Designing a nanobody against MSS4

This site on the guanine nucleotide exchange factor MSS4 from Digenea poses a mixed chemical problem. Much of it is loop, including the N-terminal stretch, where backbone groups need hydrogen-bond partners and nonpolar side chains lie among charged ones. A binder has to cover the greasy surfaces without stranding the polar groups beside them.

The target sequence: MAAIKATQQNGSVHGITNGEGRNLFDVCCPRCSSIVLKKCSANFTIKQQSLPVYAKKSELTNPTNEFPTDLLDQFWSVNDMYTFENVGFTHDVNSLRYLTCADCELGPIGFQDTNEGPPKVYYVALSRTTHKPSDSTESQ

The starting nanobody (VHH): QLQLVESGGGLVQAGGSMRLSCAASGSIINDVMGWHRQAPGKQRELVAAILDDYAAYDDSVKGRFTISRDNTKNTVYLQMNSLKVEDTAVYYCARVILGPRVEVYWGQGTQVTVSS

Structure prediction before any mutation:
Amino acid sequence: MAAIKATQQNGSVHGITNGEGRNLFDVCCPRCSSIVLKKCSANFTIKQQSLPVYAKKSELTNPTNEFPTDLLDQFWSVNDMYTFENVGFTHDVNSLRYLTCADCELGPIGFQDTNEGPPKVYYVALSRTTHKPSDSTESQ
Amino acid sequence: QLQLVESGGGLVQAGGSMRLSCAASGSIINDVMGWHRQAPGKQRELVAAILDDYAAYDDSVKGRFTISRDNTKNTVYLQMNSLKVEDTAVYYCARVILGPRVEVYWGQGTQVTVSS
Repeated sequence: MAAIKATQQNGSVHGITNGEGRNLFDVCCPRCSSIVLKKCSANFTIKQQSLPVYAKKSELTNPTNEFPTDLLDQFWSVNDMYTFENVGFTHDVNSLRYLTCADCELGPIGFQDTNEGPPKVYYVALSRTTHKPSDSTESQ
Repeated sequence: QLQLVESGGGLVQAGGSMRLSCAASGSIINDVMGWHRQAPGKQRELVAAILDDYAAYDDSVKGRFTISRDNTKNTVYLQMNSLKVEDTAVYYCARVILGPRVEVYWGQGTQVTVSS
């Protein structure tokens, strides 16, 4: 029997969001596993945004650098920068601040559009992070 | 042609137990697998999800339901104990494929009916 592909909507990617549209699992750096967002702290959001491929933080903010980009549309969004655990921010590059892992500086794992808001909204790409429970003792 | 095949649903008295199975085509080892349910007149809602050995549950089923997986059979299970009339719903297997773009797939669903 063929599986049915789900349509995706703001506030829900069924299977990885809870009933309130929040992330079921911790969102972590794919390189070093540092927690970026604890479970139940961010909302799923569909938004079109091109982000550079992975580069070091210093290279991302150099205006003479050109990078291949990925067009992404699936993000965990938050409205409060203090929700993040281990996230670093770049300064603006063409009205975007890029988010990086604070521990290993891998990024961009997300962005903020400095023209958006108030309220400010921060986005973490689903495809640029991994998903884990916040406490391994809960999985037993 | 991705496949998800649920089985194990049916009629059970309140306080009873039931085990649902969902067999997937292909390896599920890197996927989030889960169960959702839809009662008449309600939205489809999360019951349980599992990633690796880590499980998450809706508050309404914690302590009563257990999700598990067998990667060698590409199958996910839902053990439902202490069933209540409120658990009556169609239960859907969900497979979340984590890739360049996250995609979600449903099975066709299996009816669970809990009688008082």

All structures and outcomes here come from computation, not measurement. Residues are numbered sequentially along each chain, not by an antibody scheme.

In the starting model, the binder's third variable loop, CDR3, and nearby framework residues lie along the target's N-terminal stretch. CDR1 meets target Ile16 and Phe25, while CDR2 reaches target Phe25, His131 and Pro133. Each variant carries substitutions in the binder and is compared with the incumbent, the best design so far, from which it is made.

1. Q: What does Arg101Gln in CDR3 do? A: The variant ranks lower, and the starting design stays the incumbent. Arginine forms a salt bridge with target Asp73 and rests against target Gln74. Glutamine hydrogen-bonds to Asp73 but gives up the charge pairing and the Gln74 contact. A new contact between binder Gln1 and target Ala2 apparently does not compensate.

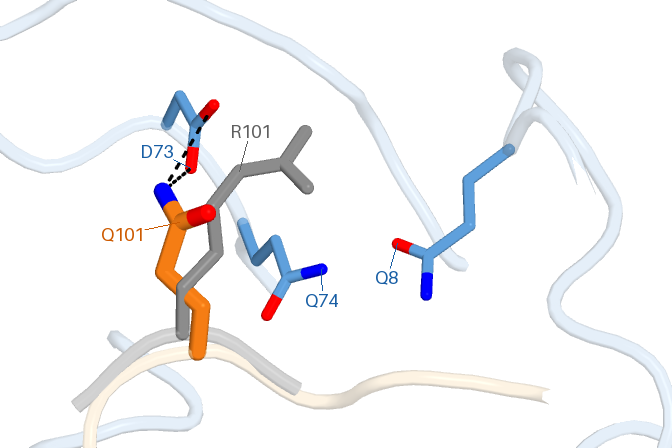
Arg101Gln, with the old side chain in gray, the new one in orange, and target Gln8, Asp73 and Gln74 in blue. The close-ups each come from a single predicted structure, whose polar contacts are dashed; the text goes by what most predictions agree on, which may be fewer bonds.

2. Q: How does Val102Leu in CDR3 fare? A: It is predicted to bind far worse and is dropped. Val102 hydrogen-bonds through its backbone to target Gln8 and Gln74 and sits against target Leu126. With leucine, the model cannot place the binder reliably. Leucine is longer and branches farther from the backbone, so it may not fit where valine does.

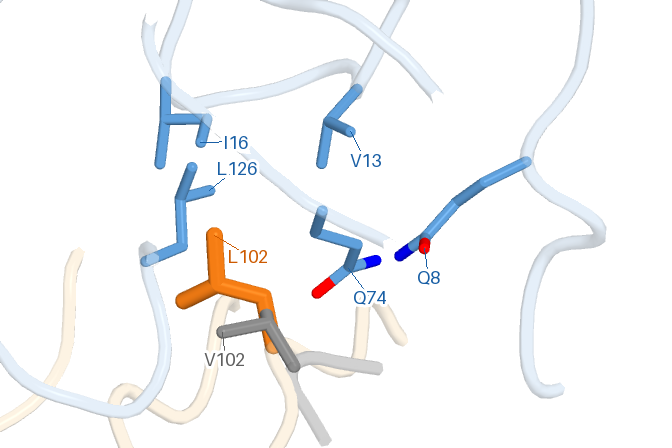
Val102Leu among target Gln8, Val13, Ile16, Gln74 and Leu126.

3. Q: What follows from Val104Ile in CDR3? A: The ranking is about the same, so valine stays. Both residues make a backbone-to-backbone hydrogen bond with target Ala6 and touch target Ala6 and His14. Isoleucine also reaches target Gln8 and Val13. Elsewhere, binder Gln1 meets target Ala2, while binder Arg101 comes near the like charge of target Lys5. There seems to be room for extra bulk, but no net reward.

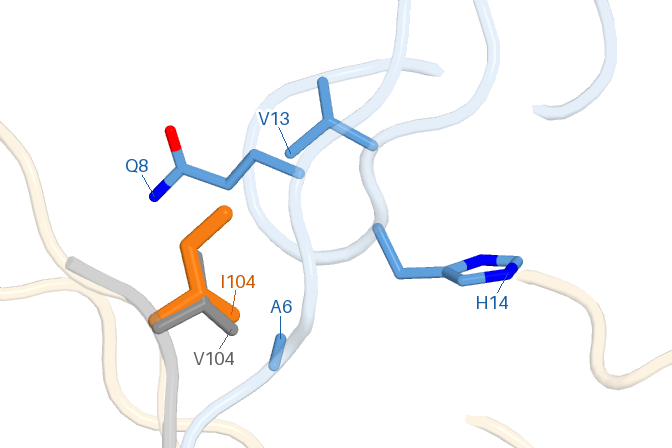
Val104Ile beside target Ala6, Gln8, Val13 and His14.

4. Q: What happens when CDR3 takes Pro100Leu, Arg101Tyr and Val104Leu together? A: The variant ranks far lower and is set aside. In the incumbent, Pro100 only grazes target Ser127, Arg101 pairs with target Asp73, and Val104 lies against target Ala6 and His14. The variant has no dependable modelled complex. Losing proline's rigidity or arginine's charge could matter, but no single substitution can be blamed.

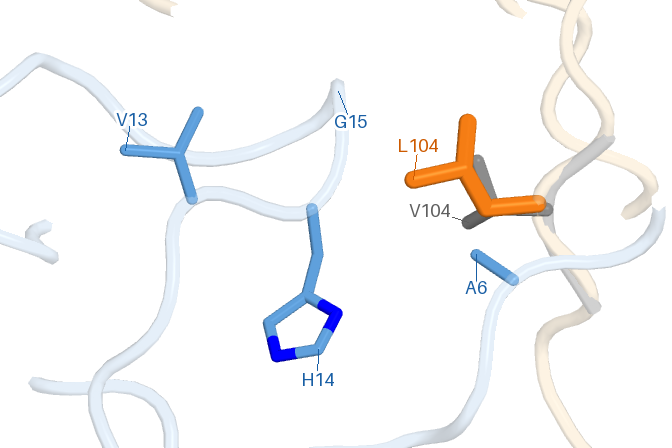
Val104Leu with target Ala6, Val13, His14 and Gly15.

5. Q: What is the effect of Tyr105Asp at the end of CDR3? A: By the model, binding becomes much less likely, and tyrosine is kept. Tyr105 lies against target Ala3 and Lys5, whereas the aspartate variant settles into no trustworthy arrangement. An acid near a lysine might look attractive, but this spot probably needs the broad surface of a ring.

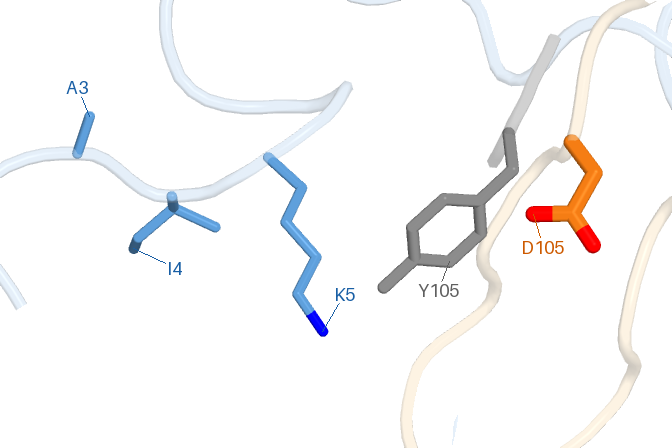
Tyr105Asp next to target Ala3, Ile4 and Lys5.

6. Q: How do Ala55Pro and Ala56Glu in CDR2 fare with Val96Thr in CDR3? A: The variant ranks higher and becomes the incumbent. Position 55 has no lasting target contact before or after. Ala56 only brushes target Leu24 and Phe25, but Glu56 leans on Phe25 and forms a salt bridge with target Lys39. Thr96, similar in shape to valine, keeps the contact with target Ile16 but not with Gly15. In the framework, binder His36 gains target Val13 and binder Trp106 loses target His14. The salt bridge is a plausible contributor, though it is not tested alone.

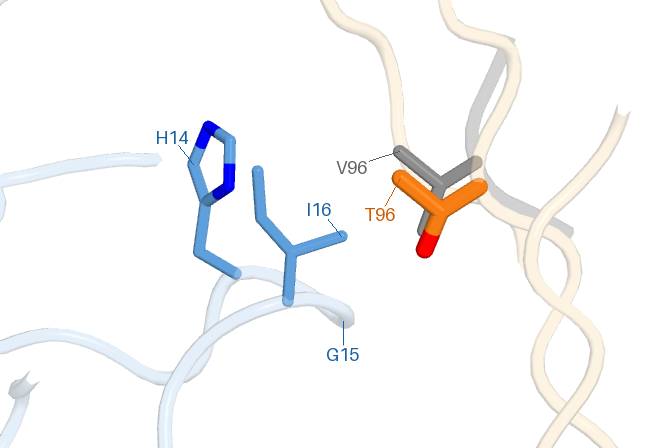
Val96Thr beside target His14, Gly15 and Ile16.

7. Q: What does Val102Ile in CDR3 do? A: Predicted binding is worse, so Val102 remains. Isoleucine keeps the backbone hydrogen bonds to target Gln8 and Gln74 and the contact with target Leu126, and also presses on target Ile16 and Gln74. Its neighbours adjust: binder Arg101 hydrogen-bonds to target Gln8, and target His14 trades binder Val104 for binder His36 and Trp106. As with leucine, the larger side chain may crowd a snug space.

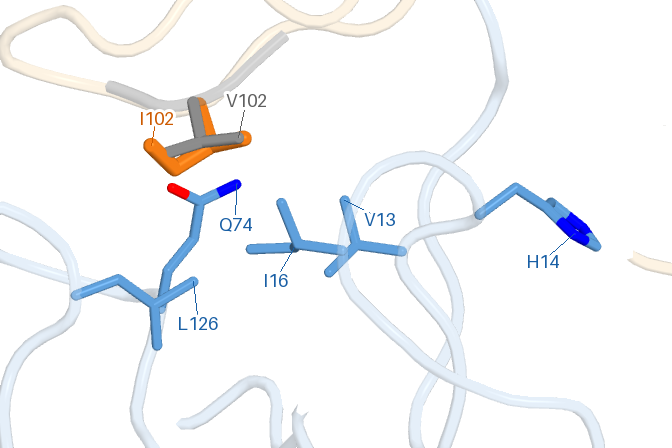
Val102Ile among target Val13, His14, Ile16, Gln74 and Leu126.

8. Q: How does Tyr105Leu in CDR3 compare? A: It ranks far lower and is not kept. Leucine touches target Met1 instead of Ala3 and Lys5, and the binder shifts. Binder Leu2 loses its backbone hydrogen bond with target Ala3, binder Leu4 leaves that same alanine, and binder Val32 leaves target Ile16. Nonpolar character alone seems insufficient; tyrosine may help hold the target's N-terminus in register.

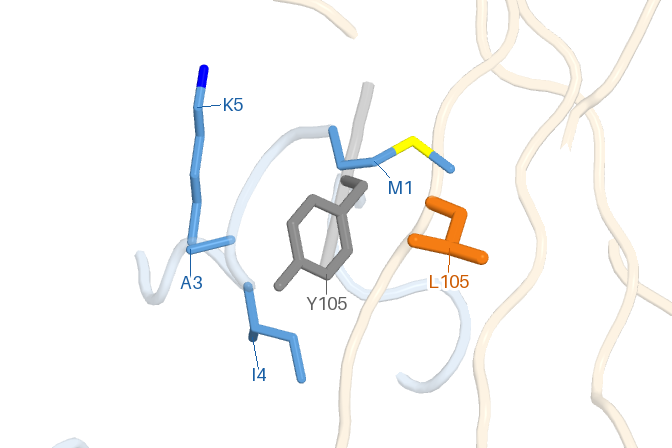
Tyr105Leu with target Met1, Ala3, Ile4 and Lys5.

9. Q: What comes of Tyr54Gly in CDR2? A: This variant is predicted to bind better and takes over as incumbent. Tyrosine rests on target Pro133, while glycine only skims target Phe25 and Pro133. The contacts do not explain the gain. One possibility is that glycine allows a more comfortable backbone turn next to binder Pro55.

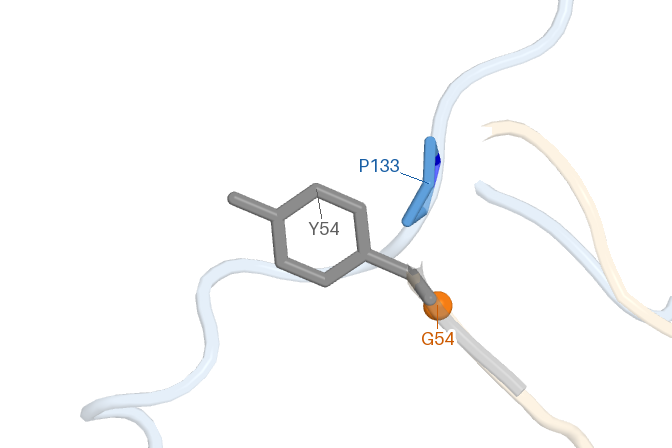
Tyr54Gly near target Pro133.

10. Q: What is the result of Val104Thr in CDR3? A: The model finds binding more likely, and the substitution is carried forward. Threonine preserves both the backbone hydrogen bond and the packing with target Ala6, and adds a hydrogen bond to the backbone of target Gly15. Exchanging a methyl for a hydroxyl probably satisfies a polar group in the loop without demanding more room.

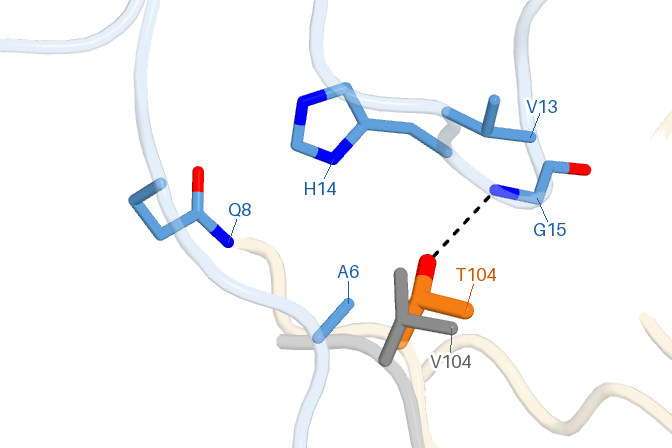
Val104Thr among target Ala6, Gln8, Val13, His14 and Gly15.

11. Q: What do Leu51Thr and Glu56Phe in CDR2 do alongside Val102Tyr in CDR3? A: Together they rank far lower, and none is adopted. Leu51 spans target Phe25, His131, Lys132 and Pro133, of which threonine keeps only Phe25. Phe56 still touches target Leu24 and Phe25 but cannot form the salt bridge with target Lys39. Tyr102 reaches target Val13 and Ile16 and hydrogen-bonds to target His131 and the Leu126 backbone, yet loses its bond to target Gln8. Binder Thr104 also lets go of target Gly15. The losses appear to outweigh the gains, although each substitution's share is unknown.

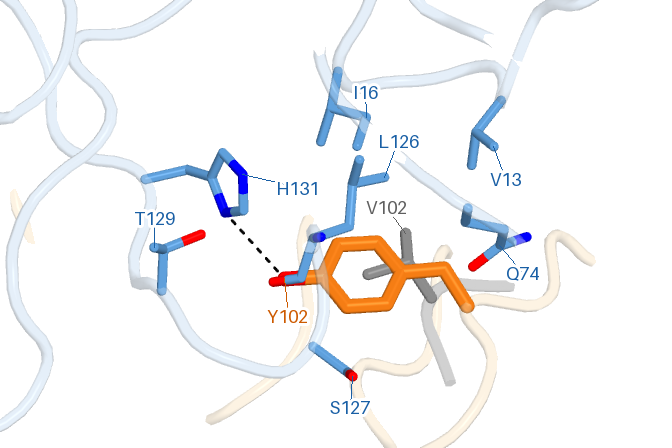
Val102Tyr with target residues including Val13, Ile16, Gln74, Leu126 and His131.

12. Q: How does Thr96Asn in CDR3 fare? A: It is predicted to bind much worse, leaving the incumbent in place. Asparagine retains the contact with target Ile16, and also touches target Gly15 and hydrogen-bonds to its backbone. Meanwhile, binder Thr104 loses its own bond to that glycine, and binder Glu56 loses its packing against target Lys39. The longer side chain may win its hydrogen bond at a neighbour's expense.

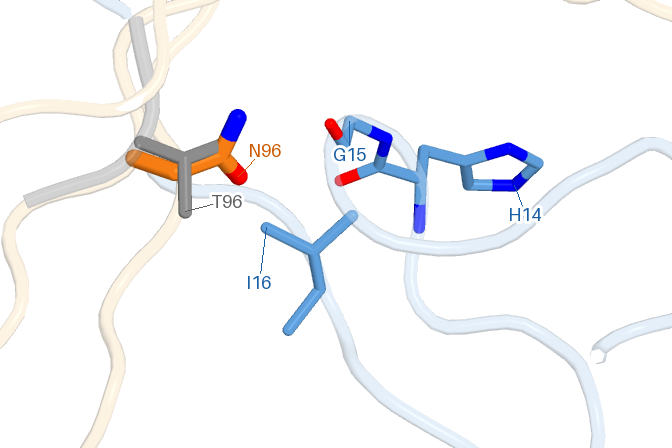
Thr96Asn beside target His14, Gly15 and Ile16.

13. Q: What happens with Ile50Asn and Gly54Pro in CDR2, plus Thr96Ile in CDR3? A: The variant is far less likely to bind, by the model, and is discarded. In the incumbent, Ile50 and Gly54 lightly brush target Phe25, and Thr96 meets target Ile16. The new arrangement is too uncertain to read. Proline could distort CDR2, asparagine removes nonpolar surface, and isoleucine adds bulk, but these effects cannot be separated.

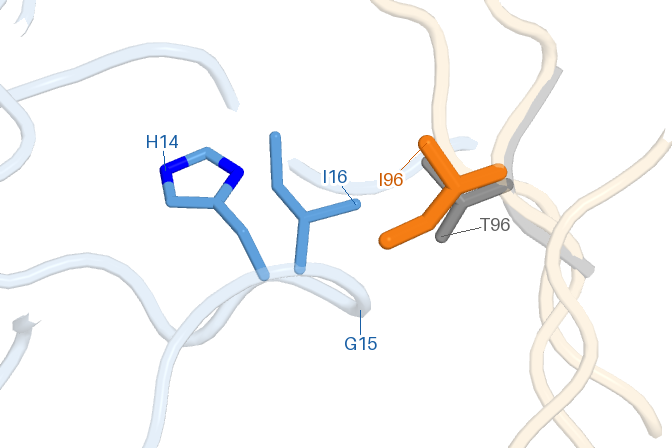
Thr96Ile, overlaid on the earlier design's pose, with target His14, Gly15 and Ile16.

14. Q: What follows from Thr96Ile, Arg101Glu and Tyr105Trp, all in CDR3? A: The combination ranks far below the incumbent, which stands. The original residues engage target Ile16, Asp73 and the Ala3–Lys5 stretch, respectively, and their replacements yield no reliable complex. Glutamate could be repelled by target Asp73, and the other substitutions enlarge side chains at the interface. Any of them might contribute.

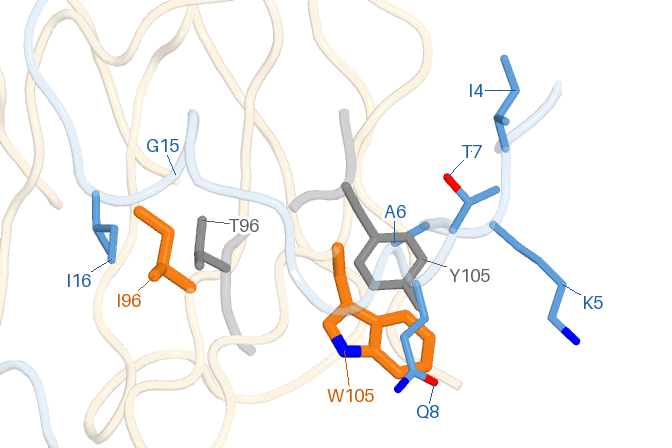
Tyr105Trp and Thr96Ile with target Ile4 through Gln8, Gly15 and Ile16.

15. Q: What does Thr96Leu in CDR3 do? A: Predicted binding is far worse, so threonine stays. Thr96 sits against target Ile16, but with leucine the model finds no convincing placement. Since polar asparagine and nonpolar leucine both fare badly, size and shape probably matter more here than polarity.

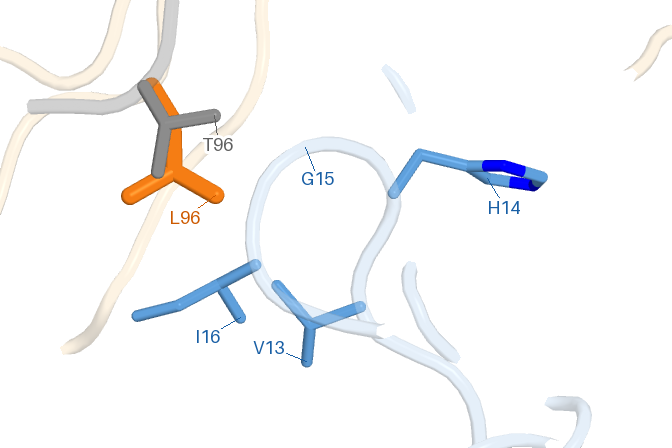
Thr96Leu near target Val13, His14, Gly15 and Ile16.

16. Q: How does Thr104Tyr in CDR3 compare? A: It ranks lower and is not carried forward. Tyrosine keeps the backbone pairing with target Ala6 and spreads over target Ala6, His14 and Gly15, but lacks threonine's hydrogen bond to Gly15. Binder Glu56 also loses packing against target Lys39. Wider coverage seems a poor trade for a well-placed hydroxyl.

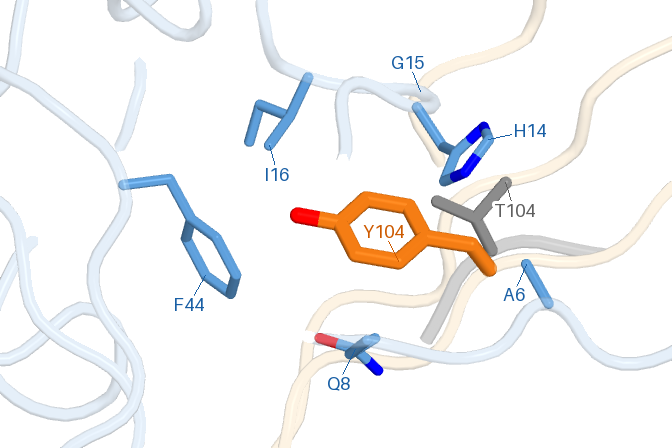
Thr104Tyr among target Ala6, Gln8, His14, Gly15, Ile16 and Phe44.

17. Q: What does Tyr105Asp do in the CDR3 of the present incumbent? A: The variant is predicted to bind far worse and is rejected. Aspartate gives up target Ala3 and Lys5 and finds no steady partner. Binder Gln1 parts from target Ala2, while target Ala3 loses its backbone hydrogen bond with binder Leu2 and its contact with binder Leu4. This echoes Tyr105Leu and suggests that tyrosine supports the pairing of the two N-termini.

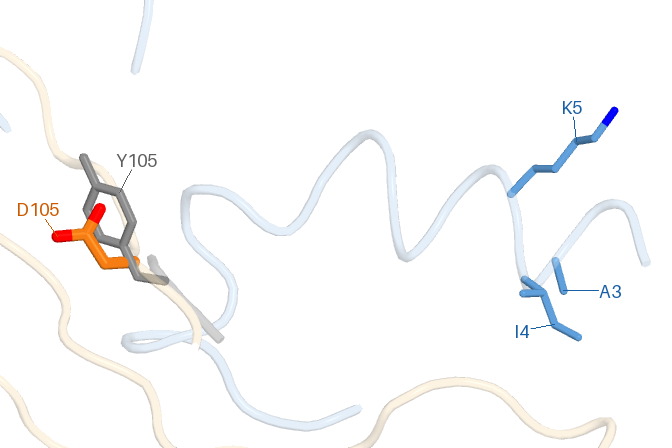
Tyr105Asp beside target Ala3, Ile4 and Lys5.

18. Q: What comes of Val102Tyr, Glu103Tyr and Tyr105Arg in CDR3? A: The model rates binding much less likely, and the incumbent is unchanged. Val102 rests on target Leu126, Glu103 touches target Lys5 and hydrogen-bonds to target Gln8, and Tyr105 covers target Ala3 and Lys5. The variant cannot be positioned with confidence. Crowding at 102 and a more positive environment for target Lys5 are possible causes, neither isolated here.

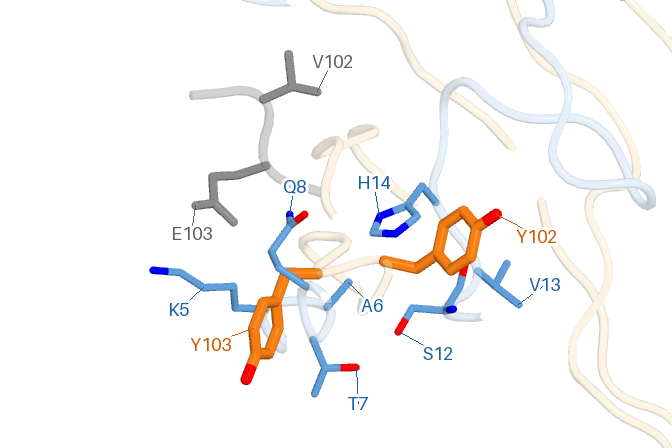
Val102Tyr and Glu103Tyr, overlaid on the earlier design's pose, with target Lys5 through Gln8 and Ser12 through His14.

The best design overall is variant 10, which carries Tyr54Gly, Ala55Pro, Ala56Glu, Val96Thr and Val104Thr. It ranks far higher than the start, and its interface is predicted with confidence.

Its sequence: QLQLVESGGGLVQAGGSMRLSCAASGSIINDVMGWHRQAPGKQRELVAAILDDGPEYDDSVKGRFTISRDNTKNTVYLQMNSLKVEDTAVYYCARTILGPRVETYWGQGTQVTVSS

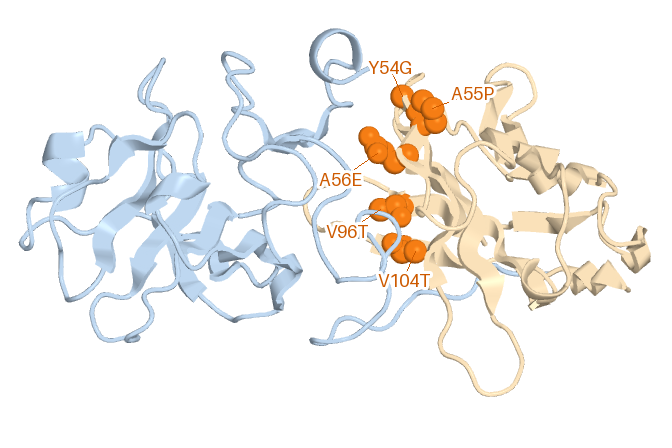
The whole final complex, with the target in pale blue, the binder in pale orange, and side chains that differ from the start as orange spheres.

What does this target want from a binder? The predictions favor backbone pairing along its N-terminal stretch, with binder Leu2, Trp106 and Thr104 bonded to target Ala3, Ile4 and Ala6, respectively. Tyrosine at binder position 105 appears to brace this arrangement. Elsewhere in CDR3, they favor small side chains that branch close to the backbone: valine at 102 against target Leu126, threonine at 104 reaching the backbone of target Gly15, and a residue of threonine's size at 96 against target Ile16. Arginine at 101 supplies the opposite charge for target Asp73.

In CDR2, the predictions prefer glycine to tyrosine at 54. The best design also has Leu51 spread across target Phe25 and His131 through Pro133, and Glu56 paired with target Lys39, though these binder residues and Pro55 are tested only in combinations. The changes to avoid, by the model, are enlarging 96 or 102, removing the positive charge at 101, trading Thr104 for a bulky ring, and replacing Tyr105 with an acid or an aliphatic side chain. On this site, added contact does not by itself improve predicted binding, especially when it displaces an existing hydrogen bond.